Mutations in a minibinder against a Scalindua methyltransferase

The target was methylated-DNA--protein-cysteine methyltransferase from Scalindua.

Target sequence: MTDIIHYSSFDSPFGPVFVAKTINGVCYINLSKISEVAFQSFLRKKFTKMPIRDDKKLKSAINELLDYFNGDQVSFKSILDVSIGTTFQKKVWNQVSKIPYGELRTYKWIASEIGNLNAVRAVGNAVGKNPVPPIIPCHRVIRTDGNLGGFSSGIPLKKWLLKLEK

Starting binder sequence: MDEVDRLLERMEKALRKGKEAQAVFFFKFIKRMENVSEEQKERAKRSMREYLERVNISEEEKRRKLEFIERAFQ

Predicted complex (target, then binder):
Amino acid sequence: MTDIIHYSSFDSPFGPVFVAKTINGVCYINLSKISEVAFQSFLRKKFTKMPIRDDKKLKSAINELLDYFNGDQVSFKSILDVSIGTTFQKKVWNQVSKIPYGELRTYKWIASEIGNLNAVRAVGNAVGKNPVPPIIPCHRVIRTDGNLGGFSSGIPLKKWLLKLEK
Amino acid sequence: MDEVDRLLERMEKALRKGKEAQAVFFFKFIKRMENVSEEQKERAKRSMREYLERVNISEEEKRRKLEFIERAFQ
């Protein structure tokens, strides 16, 4: 494990998107409005690693994300490093990853698939802490009543991603 | 300044920095928008053509990319 975390960014209609990776894979994607300096500070705190911008190391992941945001049905080949998550979070994120492009599932469905229907609220919390949207497609998770629920980068972006996939 | 103009500026900024994939992203995004004026369409195509004229790529690759640009918005 290195003491360095690499990152890069690309521009989008919703502002810059930042992408970070460790030696083990893509570990964080920020879709919310943030400055590069603030993102560097976030990476330093969250991962306890020195952030270094490296556009070449992130080029493959960024090209996949650009294609996805452009409306392509992308099968992401980028390897993920979600080791920052708890055992429970990783179970939830693994189920979220199985939701096909253009399909929706409920928080209750995820709770059922991980074997604990009583955990729906904990599932919602874990879905909201997804470190790598939209590669782990948390925008595809909604409430049973059809309400979008939450999204860490805001409901307008969630709506936009869902429309993109139709 | 309207939304399409802001996206064009971002596309053109990407072209000035040699970030072709980023520029293509904005070009395709503008292509799918409603209410893009003929002036805005022509600006998008012109900016991409001018970029392709200054980059050093094979004639086959340049032809393919120019064809994509010219057929956009049809």

All structures and binding outcomes described here were computed, and none was measured experimentally.

1. A21I, in helix 2 of the binder, was predicted to impair binding relative to the starting design, which served as the reference (the best design so far). Ala21 had only grazed target Asn63 and Leu66, and with isoleucine the binder could not be placed reliably on the target. Isoleucine branches at its β-carbon, and bulk so close to the backbone may have fitted poorly at this spot. The mutation was not kept.

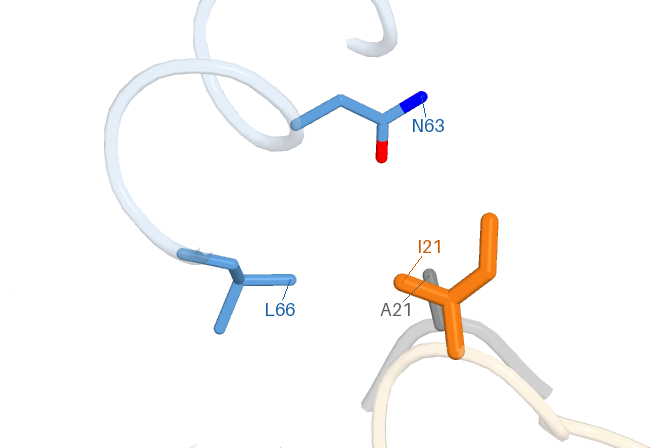
A21I beside target Asn63 and Leu66, with the old side chain in gray, the new one in orange and target residues in blue. Here and below, any dashes link polar atoms that lie close in one sampled model; a bond that most other predictions lack is treated as absent in the text.

2. The helix 2 candidate K28E was expected to be a weaker binder than the reference. Binder Lys28 had rested against target Asn70, whereas the glutamate variant yielded no well-defined complex. The mutation both shortened the side chain and reversed its charge, and either change could have disturbed the fit against the asparagine. Lys28 was retained.

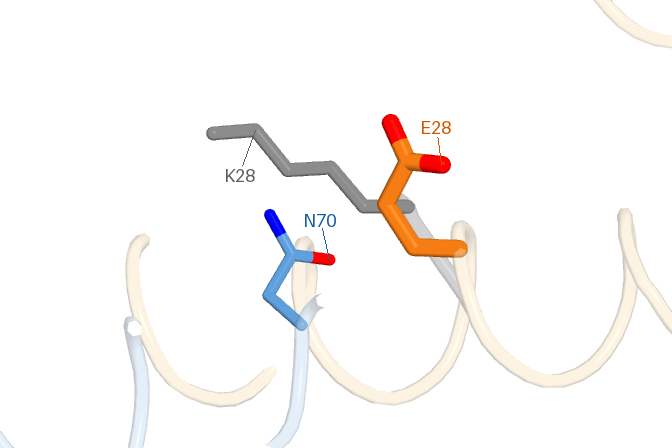
The K28E site, shown with target Asn70.

3. F25G, also in helix 2, was predicted to be damaging. The ring of binder Phe25 had lain against target Pro13, Leu66, Phe69 and Asn70, a largely nonpolar patch well suited to an aromatic group. Without it, the binding mode became uncertain. Glycine probably left this patch uncovered, and its flexibility may also have loosened the helix. The reference was unchanged.

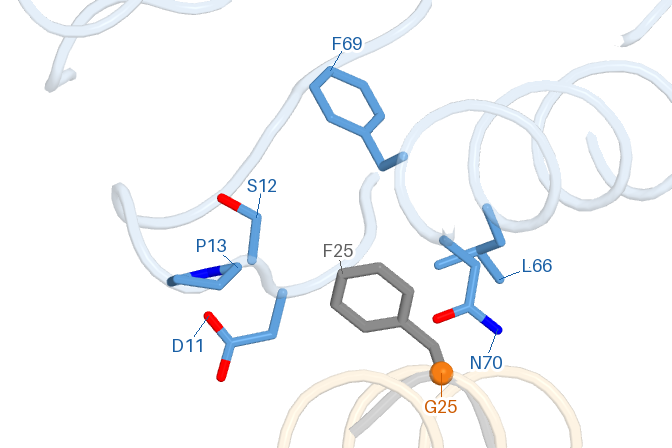
F25G overlaid on the earlier design's pose, with target Asp11, Ser12, Pro13, Leu66, Phe69 and Asn70.

4. At the next position along the helix, F26Q was predicted to impair binding and was discarded. Binder Phe26 had covered Asp11 and Ser12, where a target strand runs into a loop, but no dependable arrangement emerged for the glutamine variant. Although both target residues are polar, a broad, rigid ring seemed to fit over them better than a flexible amide.

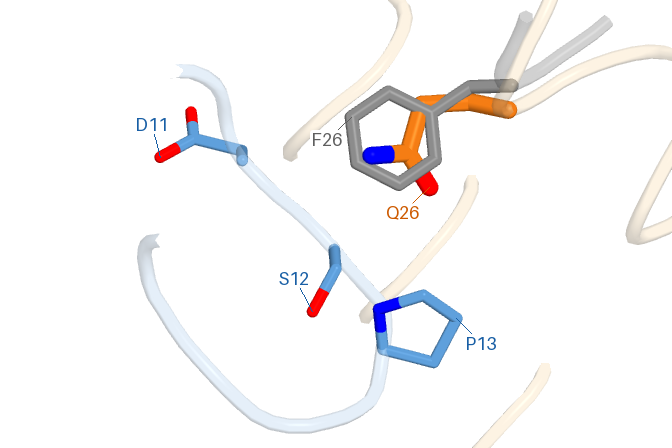
Close-up of F26Q with target Asp11, Ser12 and Pro13.

5. A weaker binder was expected from L7E, in helix 1. Binder Leu7 had made no persistent contact with the target, and the candidate's placement was unresolved, so the contacts did not explain the result. One possibility was that a charge at this nonpolar position disturbed the way the binder's own helices sat together. Leucine stayed in the reference.

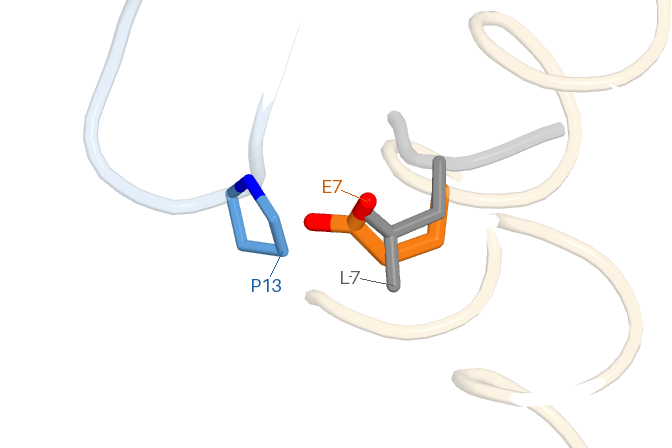
The L7E mutation, drawn with target Pro13.

6. R10E, a charge reversal in helix 1, was predicted to be damaging. Binder Arg10 had formed a salt bridge with target Asp11, and the candidate had no clearly defined position on the target. Glutamate would set one carboxylate near another, plausibly turning an attraction into a repulsion. The mutation was not carried forward.

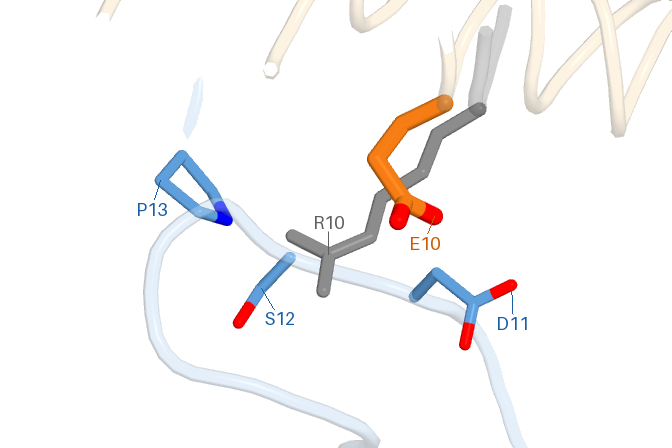
R10E alongside target Asp11, Ser12 and Pro13.

7. Binding was predicted to be impaired by Q22A, in helix 2. Binder Gln22 had leaned on target Asp11 and hydrogen-bonded to its backbone. The alanine variant gave no trustworthy model of the complex. A methyl group may have been too small to replace what glutamine supplied, although this candidate could not distinguish the loss of bulk from the loss of the hydrogen bond. The reference stood.

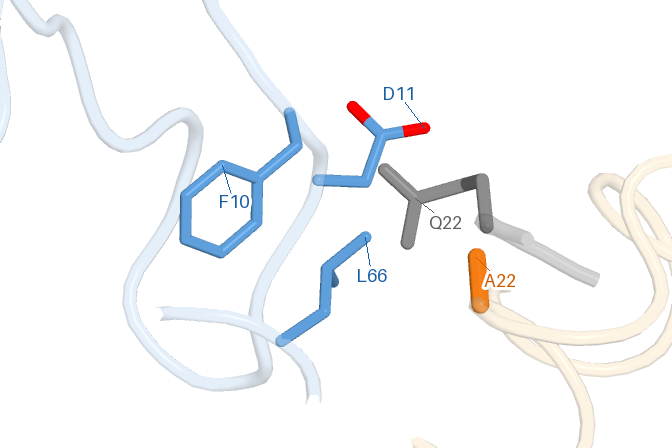
The Q22A site with target Phe10, Asp11 and Leu66.

8. The candidate carrying F29T was expected to be a weaker binder and was set aside. In helix 2, binder Phe29 had contacted target Pro13 and Trp160, whose rings offer good nonpolar surfaces for an aromatic partner. How the threonine variant would sit on the target remained unclear. Its short, partly polar side chain was probably unable to span the same surfaces.

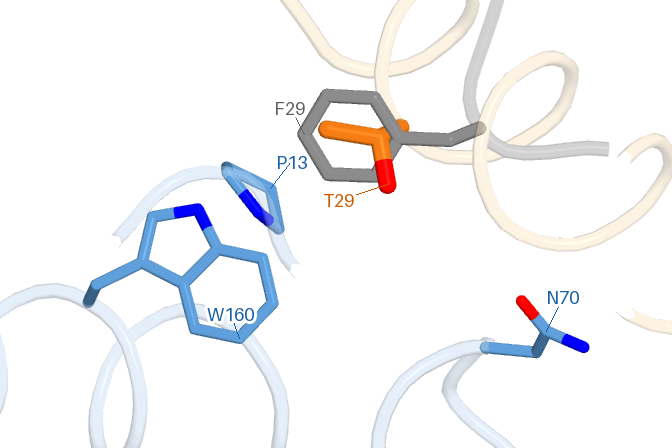
F29T shown among target Pro13, Asn70 and Trp160.

9. R10V, in helix 1, was predicted to impair binding. Valine could not reproduce the salt bridge from binder Arg10 to target Asp11, and no reliable complex was obtained. Because a neutral residue fared poorly, as glutamate had, repulsion alone seemed insufficient to explain this position, and the arginine itself probably contributed. The starting design remained the reference.

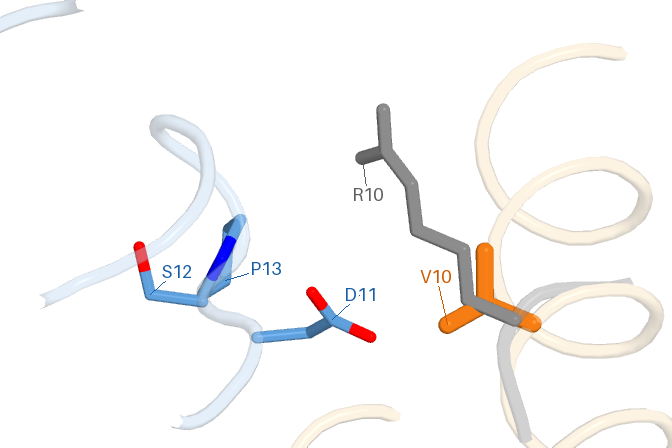
Close-up of R10V with target Asp11, Ser12 and Pro13.

10. Q22V, in helix 2, was predicted to improve binding greatly. Binder Val22 gave up the glutamine's hydrogen bond to the backbone of target Asp11, but still touched that residue and now also met target Phe10 and Leu66. A compact hydrophobic group apparently suited these nonpolar neighbors, filling space that alanine could not. Elsewhere, binder Ala21 settled against target Leu66 and formed a hydrogen bond from its own backbone to target Asn70, which binder Val24 now touched as well. Binder Phe25 no longer lay against target Leu66 or Asn70, and binder Lys19 was no longer near the like-charged target Arg53. Part of the predicted gain may therefore have come from a reseating of the helix. This candidate became the reference.

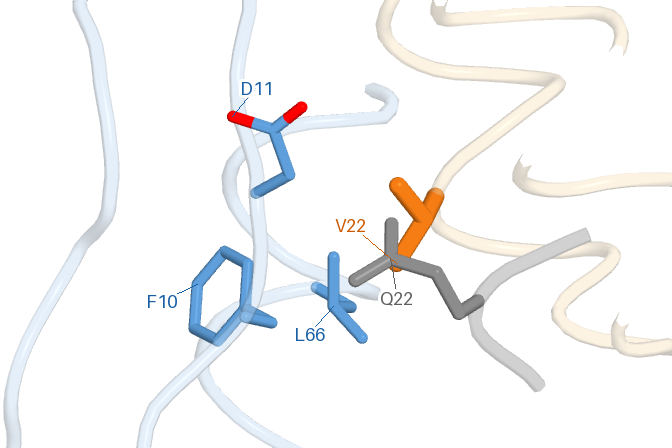
The Q22V site with target Phe10, Asp11 and Leu66.

11. Introduced into the Q22V reference, F26V was predicted to be severely damaging. Binder Phe26 had extended from helix 2 across target Asp11, Ser12 and Pro13, and with valine the complex was poorly determined. Taken with F26Q, this suggested that neither a polar side chain nor a small hydrophobic one could stand in for the ring's wide, flat face. Phe26 was kept.

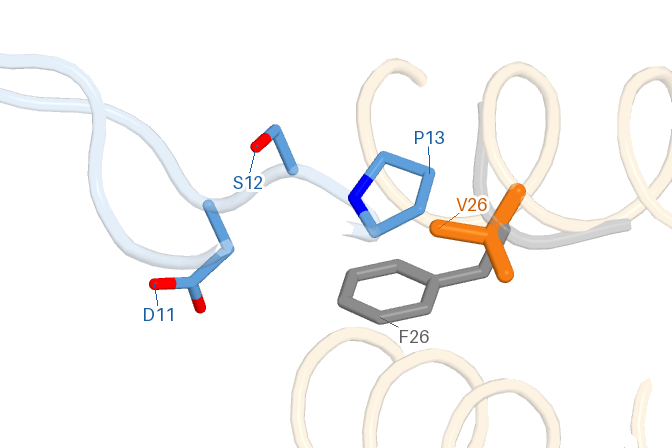
F26V beside target Asp11, Ser12 and Pro13.

12. A much weaker binder was expected from V22R. Binder Val22 had been nestled among target Phe10, Asp11 and Leu66, whereas the arginine variant could not be positioned with any certainty. Arginine might in principle pair with the aspartate, but its long, charged side chain was probably a poor match for a confined and mostly nonpolar site. The reference retained Val22.

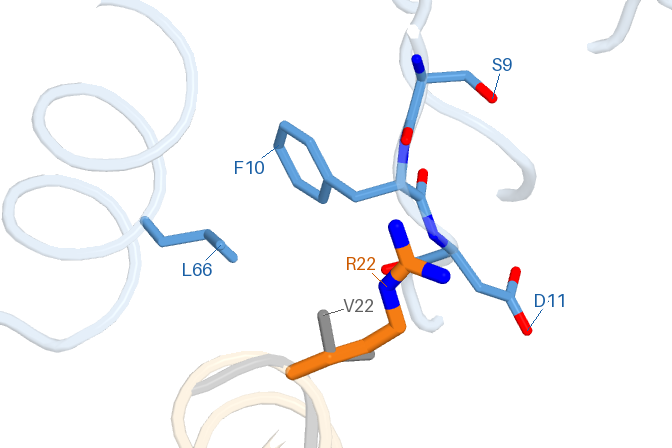
V22R overlaid on the earlier design's pose, with target Ser9, Phe10, Asp11 and Leu66.

13. The helix 1 mutation R10S was predicted to impair binding. In the current reference, binder Arg10 made both the salt bridge with target Asp11 and a hydrogen bond to the backbone of target Ser12. The new serine held no lasting contact with the target, presumably because it was uncharged and too short to reach. Target Phe10 also changed partners, from binder Val22 to binder Phe25, which suggested a shift in how helix 2 sat. The candidate was dropped.

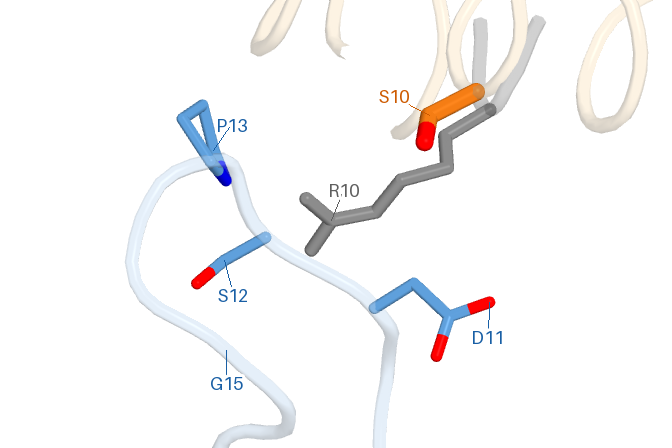
R10S drawn with target Asp11, Ser12, Pro13 and Gly15.

14. With R10I, the design was expected to be a weaker binder than the reference. Binder Ile10 did touch target Asp11, but it could form neither the salt bridge nor the hydrogen bond to target Ser12. Once again, target Phe10 lost binder Val22 and gained binder Phe25. Simple contact with the aspartate thus appeared to be no substitute for arginine's charge and hydrogen-bond donors, and Arg10 stayed.

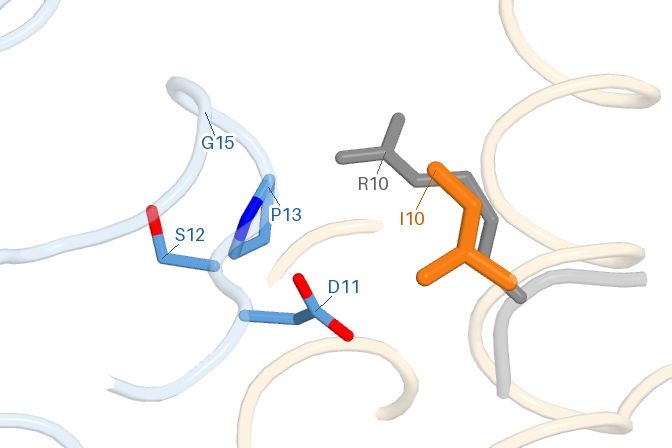
R10I drawn with target Asp11, Ser12, Pro13 and Gly15.

15. L7I, in helix 1, was predicted to be damaging and was not adopted. In the Q22V reference, binder Leu7 reached target Pro13, a contact that isoleucine did not sustain. The two residues are isomers of similar hydrophobicity, so shape was the likely cause. Leucine branches farther from the backbone, which may have let its methyl groups meet the proline ring.

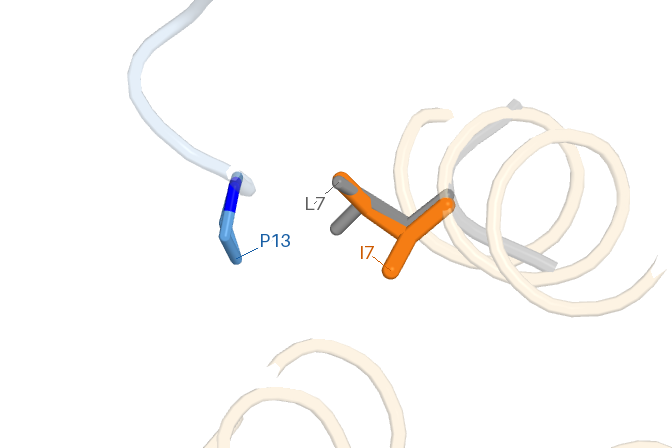
The L7I mutation, shown with target Pro13.

16. A21L, in helix 2, was predicted to be tolerated, with binding essentially unchanged. Like alanine, binder Leu21 rested on target Leu66 and hydrogen-bonded through its backbone to target Asn70. The position seemed to have room for a longer side chain, but the extra nonpolar bulk found no new partner. The contrast with A21I might have reflected branching, although that mutation was made in a different background. The reference kept Ala21.

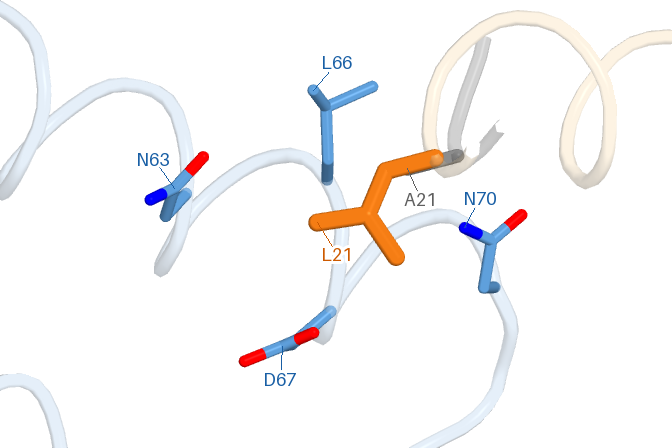
A21L among target Asn63, Leu66, Asp67 and Asn70.

17. F29M was predicted to impair binding sharply. From helix 2, binder Phe29 had engaged the rings of target Pro13, Phe14 and Trp160, and the methionine variant lacked a credible bound arrangement. Methionine is large and hydrophobic, but it is also flexible and has no flat face. Together with F29T, the result pointed to a preference for an aromatic ring against this cluster. The mutation was rejected.

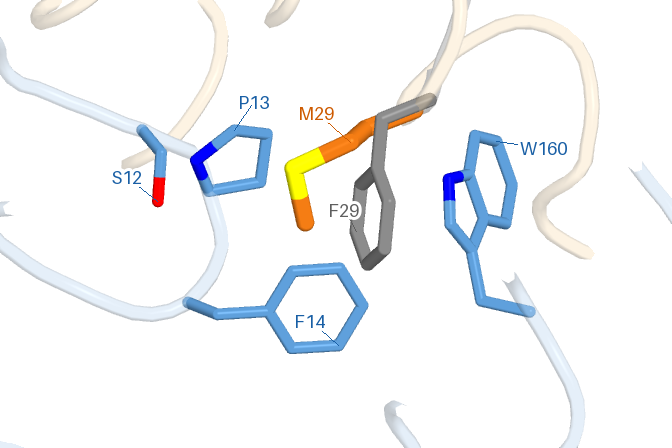
F29M overlaid on the earlier design's pose, with target Ser12, Pro13, Phe14 and Trp160.

18. The helix 2 candidate K28R was expected to be a far weaker binder. Binder Arg28 lay against target Asn70 and hydrogen-bonded to its backbone, just as lysine had, so the contacts did not account for the large predicted loss. Conserving the positive charge was evidently not enough, and Lys28 remained in the reference.

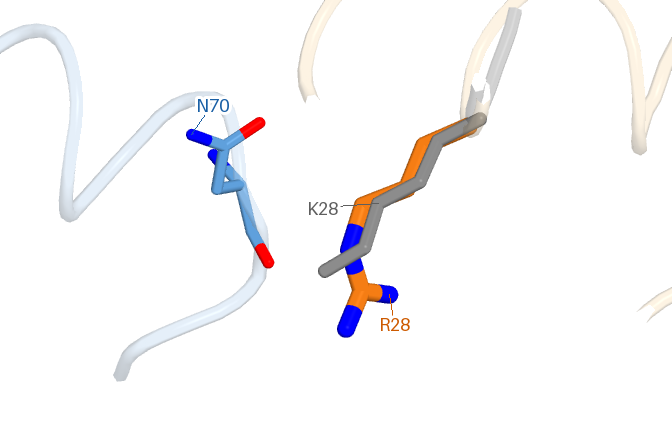
Close-up of K28R with target Asn70.

19. A21K, in helix 2, was predicted to be advantageous. Binder Lys21 preserved both the contact with target Leu66 and the hydrogen bond from its own backbone to target Asn70, and it added a salt bridge with target Asp67. Lysine's unbranched hydrocarbon stem can lie along a nonpolar surface while its amino group reaches a carboxylate. Since leucine had added size without benefit, the charge pair was the likely source of the gain. This candidate became the reference.

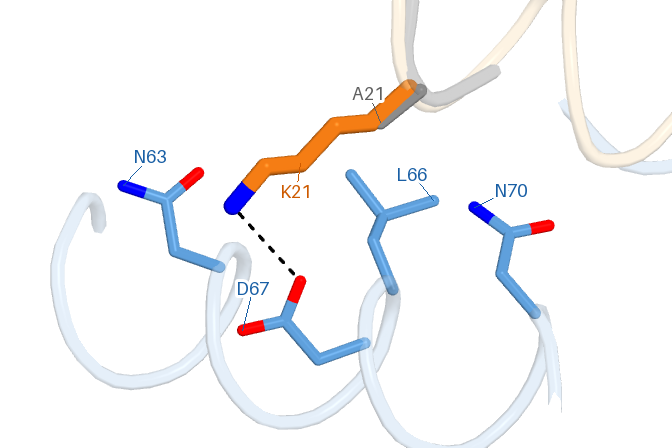
A21K among target Asn63, Leu66, Asp67 and Asn70.

The best design overall was A21K+Q22V. It was expected to be a much stronger binder than the starting design, and its interface was modelled with confidence.

Final binder sequence: MDEVDRLLERMEKALRKGKEKVAVFFFKFIKRMENVSEEQKERAKRSMREYLERVNISEEEKRRKLEFIERAFQ

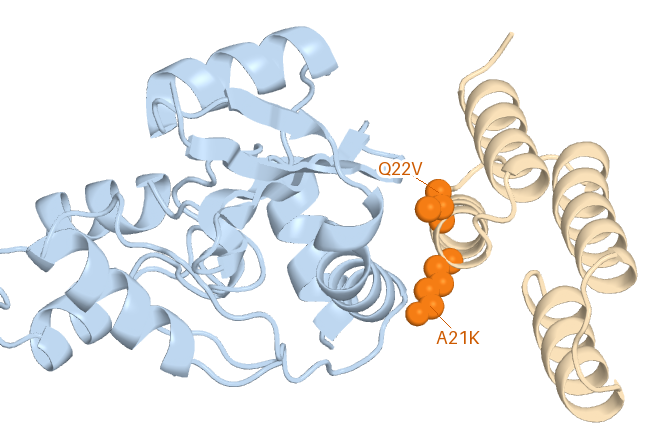
The whole final complex, with the target in pale blue, the binder in pale orange and the side chains changed by A21K+Q22V as orange spheres.

The predictions favored a binder that presented a hydrophobic face of helix 2 to the target. On that face, a compact nonpolar residue, Val22, fitted against target Phe10, Asp11 and Leu66, and aromatic rings covered the adjoining surface. Binder Phe25 met target Ser12, Pro13, Phe69 and Trp160, binder Phe26 lay over target Asp11 to Pro13, and binder Phe29 met target Pro13, Phe14 and Trp160. From helix 1, binder Leu7 added to the cover over target Pro13.

Around this center, the predictions favored long, positively charged side chains with specific partners. Binder Arg10 paired with target Asp11 and the Ser12 backbone, binder Lys21 with target Asp67, and binder Lys28 with the backbone of target Asn70. That asparagine was also held by binder Val24 and by hydrogen bonds from the binder backbone at positions 21 and 25.

The binder changes to avoid, according to the predictions, were removing the ring at position 25, 26 or 29, placing a neutral or acidic residue at position 10, and putting a very small or a long polar side chain at position 22. Glutamate at position 7 or 28 and isoleucine at position 21 were also disfavored in the starting design. Even the conservative mutations L7I and K28R were predicted to impair binding, the latter severely, so this target appeared to select for side-chain shape as well as for hydrophobicity and charge.